# Mutating a minibinder along its interface with FlaF

A glutamate stands out in this site on the flagellar protein FlaF. It projects from a helix between hydrophobic patches, and the binder surrounds it with arginine, valine and phenylalanine side chains. That binder is a 76-residue design with four helices.

FlaF sequence: MKDDLPDLSVIEEQALVLSQAAIGLDQARAGKRDPHALTTALEANVEVWVAIRALVDDPATTLQPNICDNLRRLSVFVASTTFMHGLNIPDSTLNTLININLQISEGLLEGAKRRG

Starting binder: MTLREFLASLSLDEMKSYVRGHREGNQARVEAAIASGELSDEEIEINQYAIDIFEAAWDPDMAKRMEEAFGRTLPR

Predicted starting complex, target first:
């Protein structure tokens, strides 16, 4: 039952989604770049960043403009580099995608601890 | 156990340690790629934008705003 999963705070859910996408990319990279695993991981990551882009483009957002600009720039990079490379994406570019997600996830988790 | 189920089972402190471990390992690979000239100027800049966002989350007021913005709107 999906209700059997531990209850996550809002910030833990955000960090989980980013981390899940990043680890999926890293597992596909380390696992000999199986085309199915890589496709799944790349699509999952793009979906995360489409949602982030919608969030920063929402006129109700309270985020500082410079943070919104940075998140928007990241979302554009994720989408364009995934579309441009497809399954030919270099390992170094995969590591960049992974870094984006893990930096933000760790920041959200550190922010949650310092606030609570 | 799926990756999602595993991550959801972690306490906050466990999740932070797990994410940090992965980030540090991946950062070493990114730094090696920069040193070997494998990353474009754009990719180097993108890595810096990610660091800027991480550093912003350490500020309590910014962390509150990020928490509000990231709410439950992210897909799984």
């Amino acid at each position: 039952m999906k209700d059997d999963l531990p209850d996550l705070s809002v910030i833990e859910e955000q960090a989980l989604v980013l981390s899940q996408a990043a680890i999926g990319l890293d597992q596909a990279r380390a696992g000999k770049r199986d085309p199915h695993a890589l496709t799944t991981a790349l699509e999952a990551n793009v979906e995360v960043w489409v949602a982030i882009r919608a969030l920063v483009d929402d006129p109700a957002t309270t985020l500082q403009p410079n943070i919104c600009d940075n998140l928007r720039r990241l979302s554009v990079f994720v989408a364009s580099t995934t579309f441009m490379h497809g399954l030919n994406i270099p390992d170094s570019t995969l590591n960049t995608l992974i870094n984006i997600n893990l930096q933000i996830s760790e920041g959200l988790l550190e922010g949650a601890k310092r606030r609570g | 156990m799926t990756l999602r189920e595993f991550l959801a089972s972690l306490s906050l402190d466990e999740m932070k340690s797990y994410v940090r471990g992965h980030r540090e390992g991946n950062q070493a690979r990114v730094e090696a790629a920069i040193a070997s000239g494998e990353l474009s100027d754009e990719e180097i800049e993108i890595n810096q934008y990610a660091i800027d966002i991480f550093e912003a989350a350490w500020d309590p007021d910014m962390a509150k705003r990020m928490e509000e913005a990231f709410g439950r709107t992210l897909p799984r």

All structures and binding effects here are computed, not measured. Each variant is built on and compared with the baseline, the best design so far. Mutations are always in the binder, and target residues are marked as FlaF's.

## The binder's tail and outer helices

K64A/L74K changes Lys64, which lies against FlaF Arg115, and Leu74 in the tail, which touches FlaF Gln14 and Ile52. The pair is expected to leave the complex about as stable as before. Ala64 only grazes the arginine, while Lys74 reaches FlaF Val10 and hydrogen bonds to the backbone of FlaF Leu8. The new contacts may offset the lost ones, and the baseline stays.

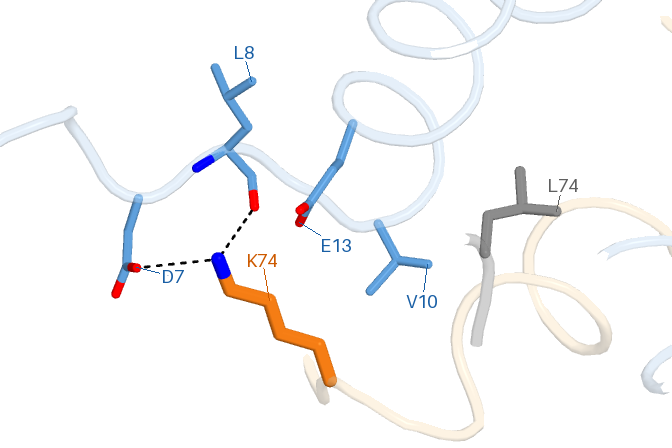
L74K near FlaF Leu8 and Val10, with the old binder laid onto the new pose, the old side chain gray, the new one orange and target residues blue. Here and below, any dashes link polar atoms that lie close in one sampled model; the text follows the consensus of the predictions, so the two can differ.

A33Y/P75K replaces Ala33, at the fringe of FlaF Ser92, and Pro75, which rests on FlaF Ala51. The calculations indicate a neutral effect on complex formation. Tyr33 covers FlaF Asp91, Ser92 and Asn95, but Lys75 finds no lasting partner. The changes could cancel, or each could matter little.

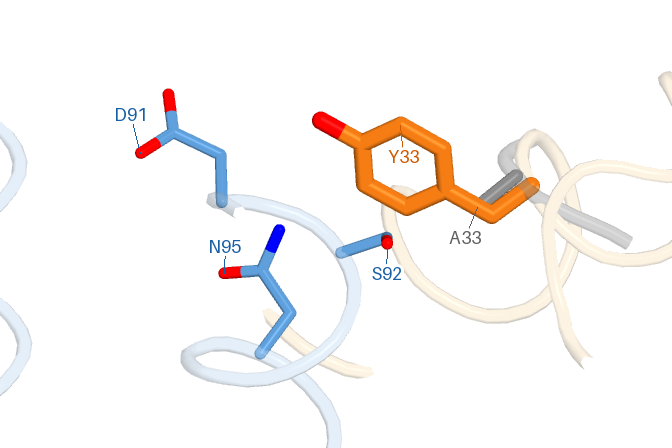
A33Y beside FlaF Asp91, Ser92 and Asn95.

Y18W enlarges a helix 2 ring that sits on FlaF Ile23. Compared with the baseline, it produces equivalent predicted binding. Trp18 meets the same isoleucine, so the larger ring apparently finds little more to cover.

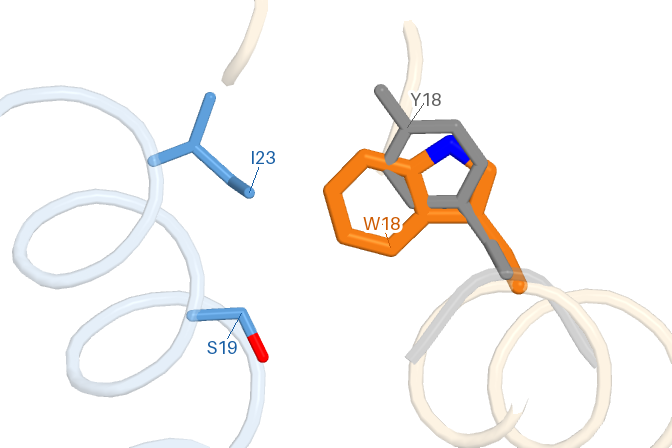
Y18W with FlaF Ser19 and Ile23.

A8L/A63G alters Ala8, which skims FlaF Pro6, Leu8 and Leu16, and Ala63, which sits against FlaF Gly111. With both mutations, the modelled binder grips about the same. The new leucine settles on FlaF Leu16, while Gly63 gives up the glycine contact, possibly an even trade.

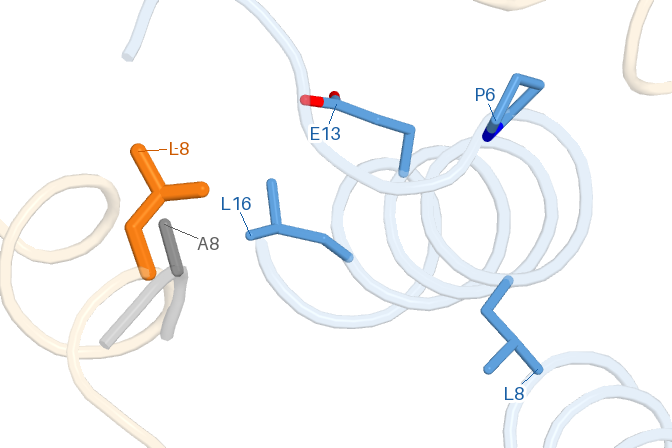
A8L near FlaF Pro6, Leu8 and Leu16.

L3T shortens a helix 1 side chain lying across FlaF Gln20 and Ile23. Binding holds steady, per the model. Thr3 reaches both residues too, which suggests that this spot does not need a full leucine.

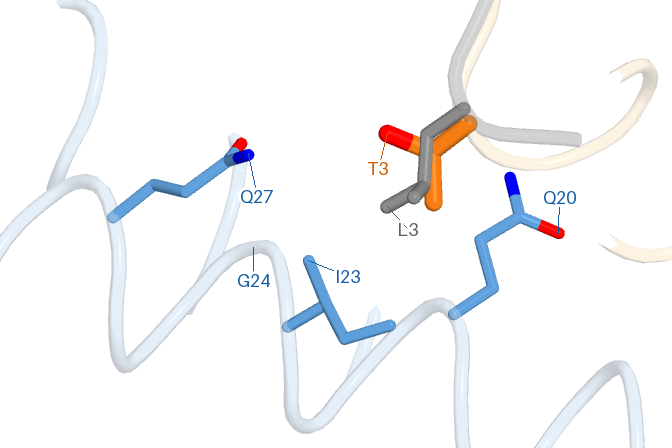
L3T beside FlaF Gln20 and Ile23.

P75W puts a large aromatic group where the tail proline meets FlaF Ala51. The prediction suggests unchanged binding. Trp75 keeps that contact and adds FlaF Gln14, but extra surface at a probably mobile chain end may be worth little. The starting design remains the baseline.

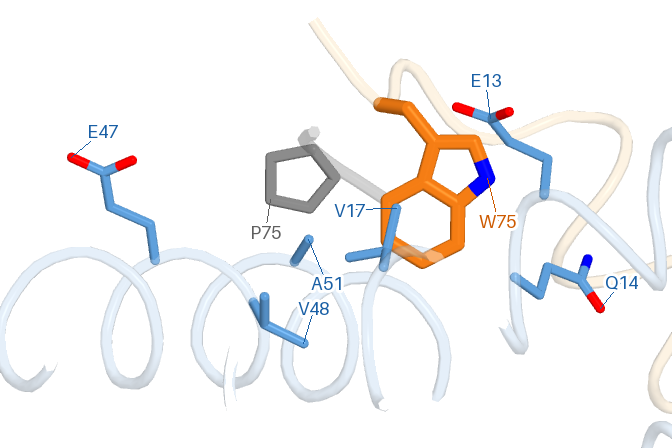
P75W with nearby FlaF residues, including Gln14 and Ala51.

## Helix 3 and its neighbors

W58D replaces a tryptophan that leans on FlaF Glu110 and Arg114 and makes a backbone hydrogen bond to the latter. The strength of the complex is expected to stay about the same. Asp58 forms a salt bridge with the arginine but sits near the glutamate, so attraction and repulsion may balance.

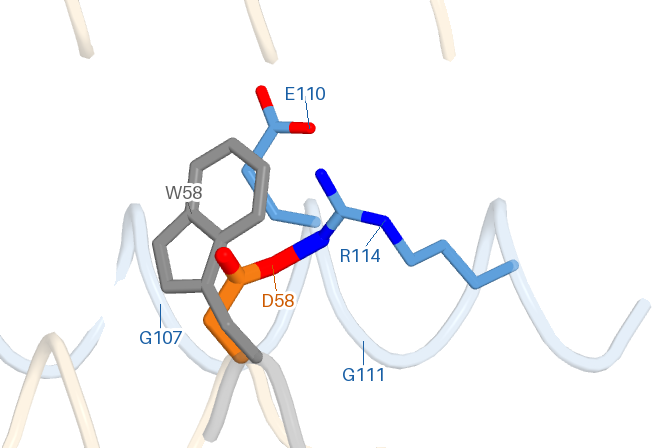
W58D near FlaF Glu110 and Arg114.

I46Y changes an isoleucine nestled among FlaF Leu74, Phe77 and Ile100. The calculations find it neutral toward complex formation. Tyr46 keeps the leucine and phenylalanine but trades FlaF Ile100 for FlaF Arg73, seemingly shifting the packing without improving it.

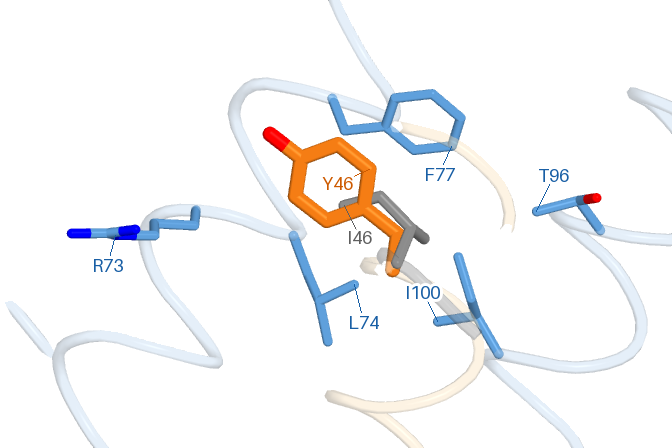
I46Y among FlaF Arg73, Leu74, Phe77 and Ile100.

K16L/W58R changes Lys16, which lies on FlaF Leu109 and pairs with FlaF Glu110 close to the positive FlaF Lys113. It also replaces the tryptophan against FlaF Glu110 and Arg114. Relative to the baseline, this produces tighter predicted binding, and both mutations carry forward.

Binder Leu16 now lies against FlaF Glu106, Leu109 and Glu110, while Arg58 takes over the salt bridge to Glu110, despite the nearby FlaF Arg114. Binder Leu12 also gains FlaF Leu109 and Ala112. Plausibly the pair relieves lysine-lysine repulsion and adds nonpolar packing while keeping the glutamate paired, though neither mutation is tested alone.

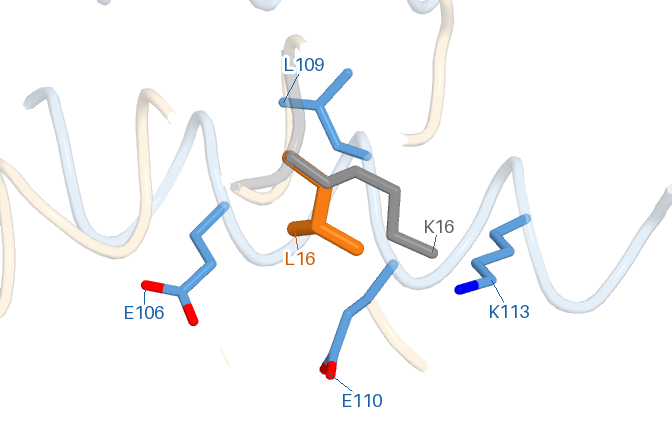
K16L with FlaF Glu106, Leu109, Glu110 and Lys113.

Y49D/I53L alters Tyr49, which rests on FlaF Arg73 and Leu74, and Ile53, which contacts FlaF Ile67, Asn70, Leu71 and Ile104. With this pair, the binder is predicted to grip better, and it becomes the baseline. Asp49 forms a salt bridge with FlaF Arg73, and Leu53 keeps the isoleucine's partners while extending to FlaF Leu74. Charge pairing at the rim, a better fit in the hydrophobic patch, or both could be responsible.

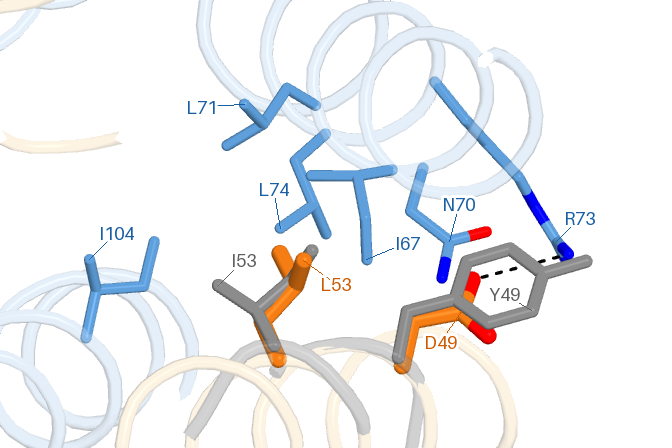
Y49D/I53L facing FlaF Ile67, Asn70, Leu71, Arg73, Leu74 and Ile104.

R23I/F70I replaces Arg23, which runs along FlaF Leu102 and Gln103 and pairs with FlaF Glu106, the glutamate described at the outset. It also replaces Phe70, which spans FlaF Gln14, Leu55, Leu71 and Leu108. Binding drops, per the model, and the pair is set aside. Ile23 touches FlaF Leu102 and Glu106 but cannot make a salt bridge, and Ile70 retains only FlaF Leu55. Either the lost charge or the reduced packing could account for the drop.

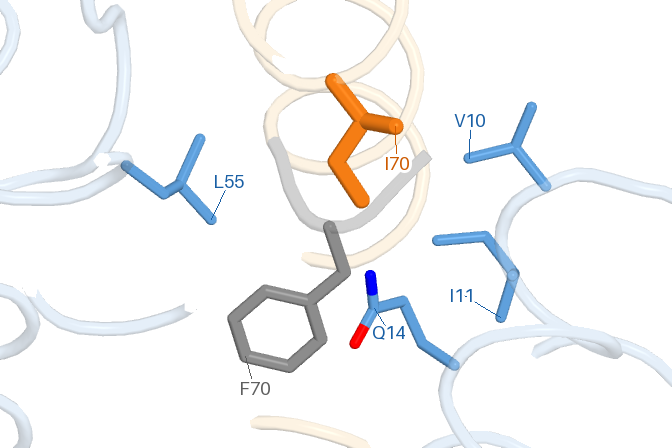
F70I near FlaF Gln14 and Leu55, with the old binder laid onto the new pose.

A50Y/P75V changes Ala50, which faces FlaF Ile100 and Gln103, and Pro75, now lying on FlaF Glu47 and Val48. The prediction suggests poorer binding, so neither is kept. Tyr50 adds hydrogen bonds to FlaF Asn99 and the backbone of FlaF Ile100, and it reaches FlaF Leu74, which binder Leu53 stops touching. Val75 merely brushes FlaF Val10. The tyrosine may crowd its neighbors despite its added contacts, although the loosened tail could contribute.

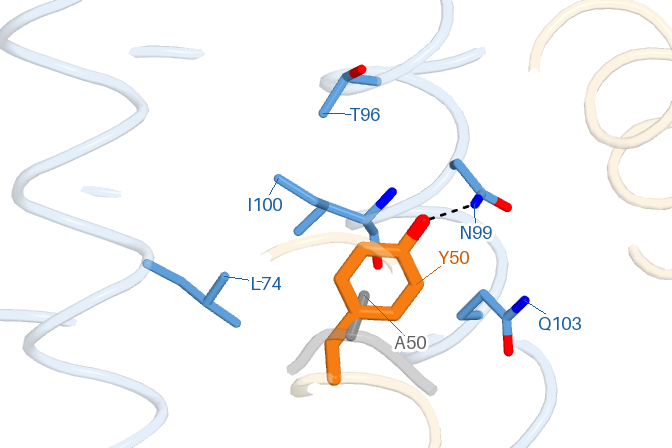
A50Y among FlaF Leu74, Asn99, Ile100 and Gln103.

## Connecting loops and the edges of the site

L10Y/E38A changes two loop residues with only glancing contacts, Leu10 to FlaF Glu12 and Glu38 to FlaF Ser92. The pair is expected to weaken the complex and is not retained. Tyr10 has no consistent partner, and Ala38 remains marginal. Binder Arg4 and Leu7 lose their packing against FlaF Gln20, hinting at a shift in helix 1, but contacts at the mutated positions do not explain the result.

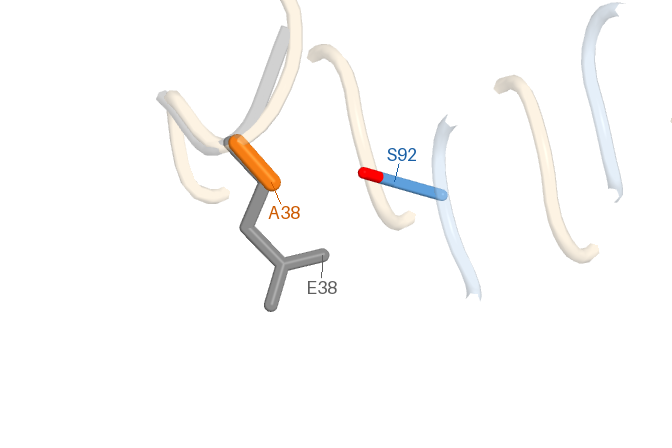
E38A near FlaF Ser92.

D13T removes a helix 2 aspartate that forms a salt bridge with FlaF Lys113. The calculations indicate little effect on complex formation, so the baseline stands. Thr13 hardly reaches the lysine. Perhaps water competes well enough at this edge that the original charge pair adds little.

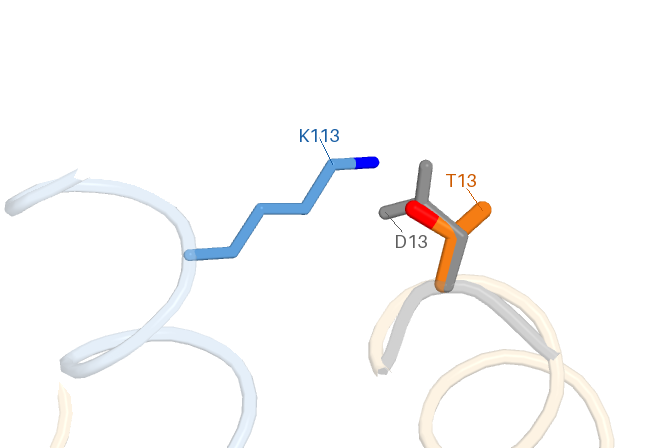
D13T beside FlaF Lys113.

E67A trims a helix 4 glutamate that sits against FlaF Ile11. Compared with the baseline, it gives tighter computed binding and is carried forward. Ala67 fits against FlaF Val10, Ile11 and Gln14. The glutamate pairs with FlaF Arg115 in the starting design but has no such partner by this stage, so a small, helix-favoring side chain probably suits this largely nonpolar patch better than an unpaired charge.

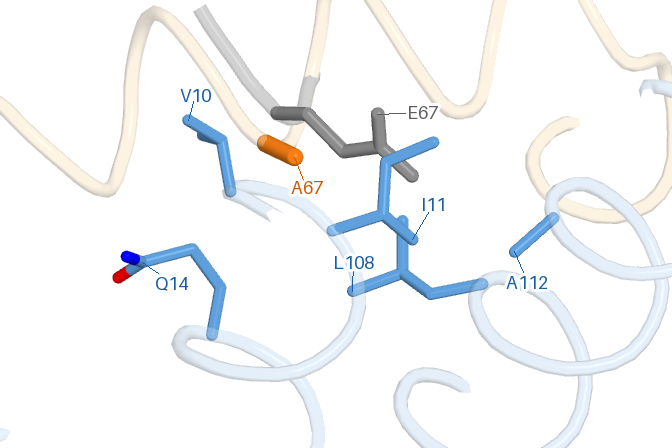
E67A with FlaF Val10, Ile11 and Gln14.

## Polar contacts along helices 2 and 3

H22Y exchanges a histidine resting on FlaF Ile23 for a longer aromatic side chain. The modelled binder grips about as well as before, and the histidine stays. Tyr22 keeps the isoleucine contact and adds FlaF Asp26, whose charged side chain may offer a ring little useful packing.

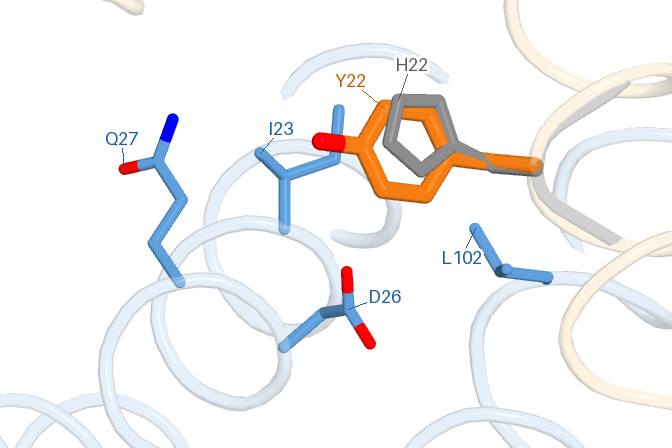
H22Y near FlaF Ile23 and Asp26.

N26H replaces an asparagine that touches FlaF Asn95 and Ile98 and hydrogen bonds to the former's backbone. Predicted binding holds level, leaving the baseline in place. His26 hydrogen bonds to FlaF Asp26 and Asn95, while FlaF Asn99 switches partners from binder Asn47 to binder Gln27. This looks like one polar network exchanged for a comparable one.

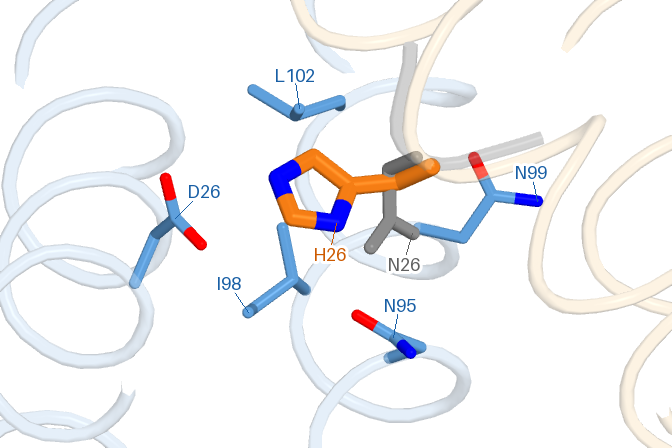
N26H among FlaF Asp26, Asn95, Ile98 and Asn99.

F54Q/R58E changes Phe54, which covers FlaF Gln103, Glu106 and Gly107, and Arg58, which pairs with FlaF Glu110 and shares a backbone hydrogen bond with FlaF Gly107. The prediction suggests essentially unchanged binding, and neither is adopted. Gln54 hydrogen bonds to FlaF Glu106, and Glu58 pairs with FlaF Arg114. Having opposite target charges side by side probably lets position 58 find a partner with either sign.

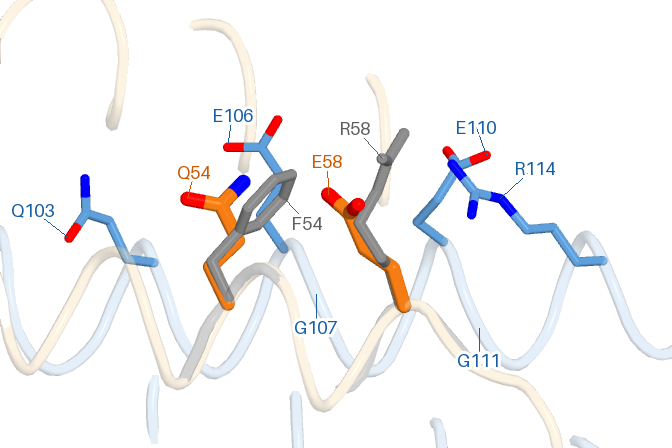
F54Q/R58E with FlaF Gln103, Glu106, Gly107, Glu110 and Arg114.

## What FlaF wants from a binder

The best design overall carries K16L/Y49D/I53L/W58R/E67A and is predicted to bind far better than the start.

Final binder: MTLREFLASLSLDEMLSYVRGHREGNQARVEAAIASGELSDEEIEINQDAIDLFEAARDPDMAKRMAEAFGRTLPR

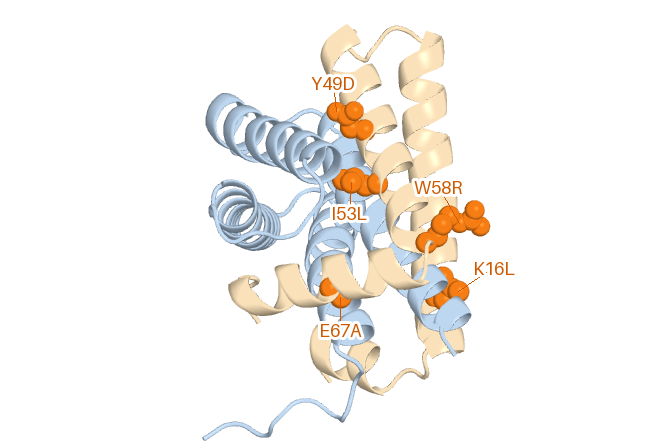
The whole final complex, with FlaF pale blue, the binder pale orange and side chains that differ from the start shown as orange spheres.

The predictions favor nonpolar side chains sized to FlaF's hydrophobic patches: leucine at binder position 16 against FlaF Leu109, leucine at 53 among FlaF Leu71, Leu74 and Ile104, and alanine at 67 against FlaF Val10 and Ile11. Beside these patches they favor complementary charges, with Asp49 facing FlaF Arg73 and Arg58 facing FlaF Glu110, although position 58 appears tolerant. Of the retained mutations, only E67A shows its predicted benefit alone.

They also favor keeping Arg23 on FlaF Glu106, the broad ring of Phe70 among FlaF Leu55, Leu71 and Leu108, and a small residue at position 50. The changes to avoid are isoleucines at 23 and 70, tyrosine at 50 with valine at 75, and the loop pair L10Y/E38A, each judged only in combination. Larger rings at binder positions 18, 22, 46 or 75 bring no predicted gain, even where they reach new parts of the target.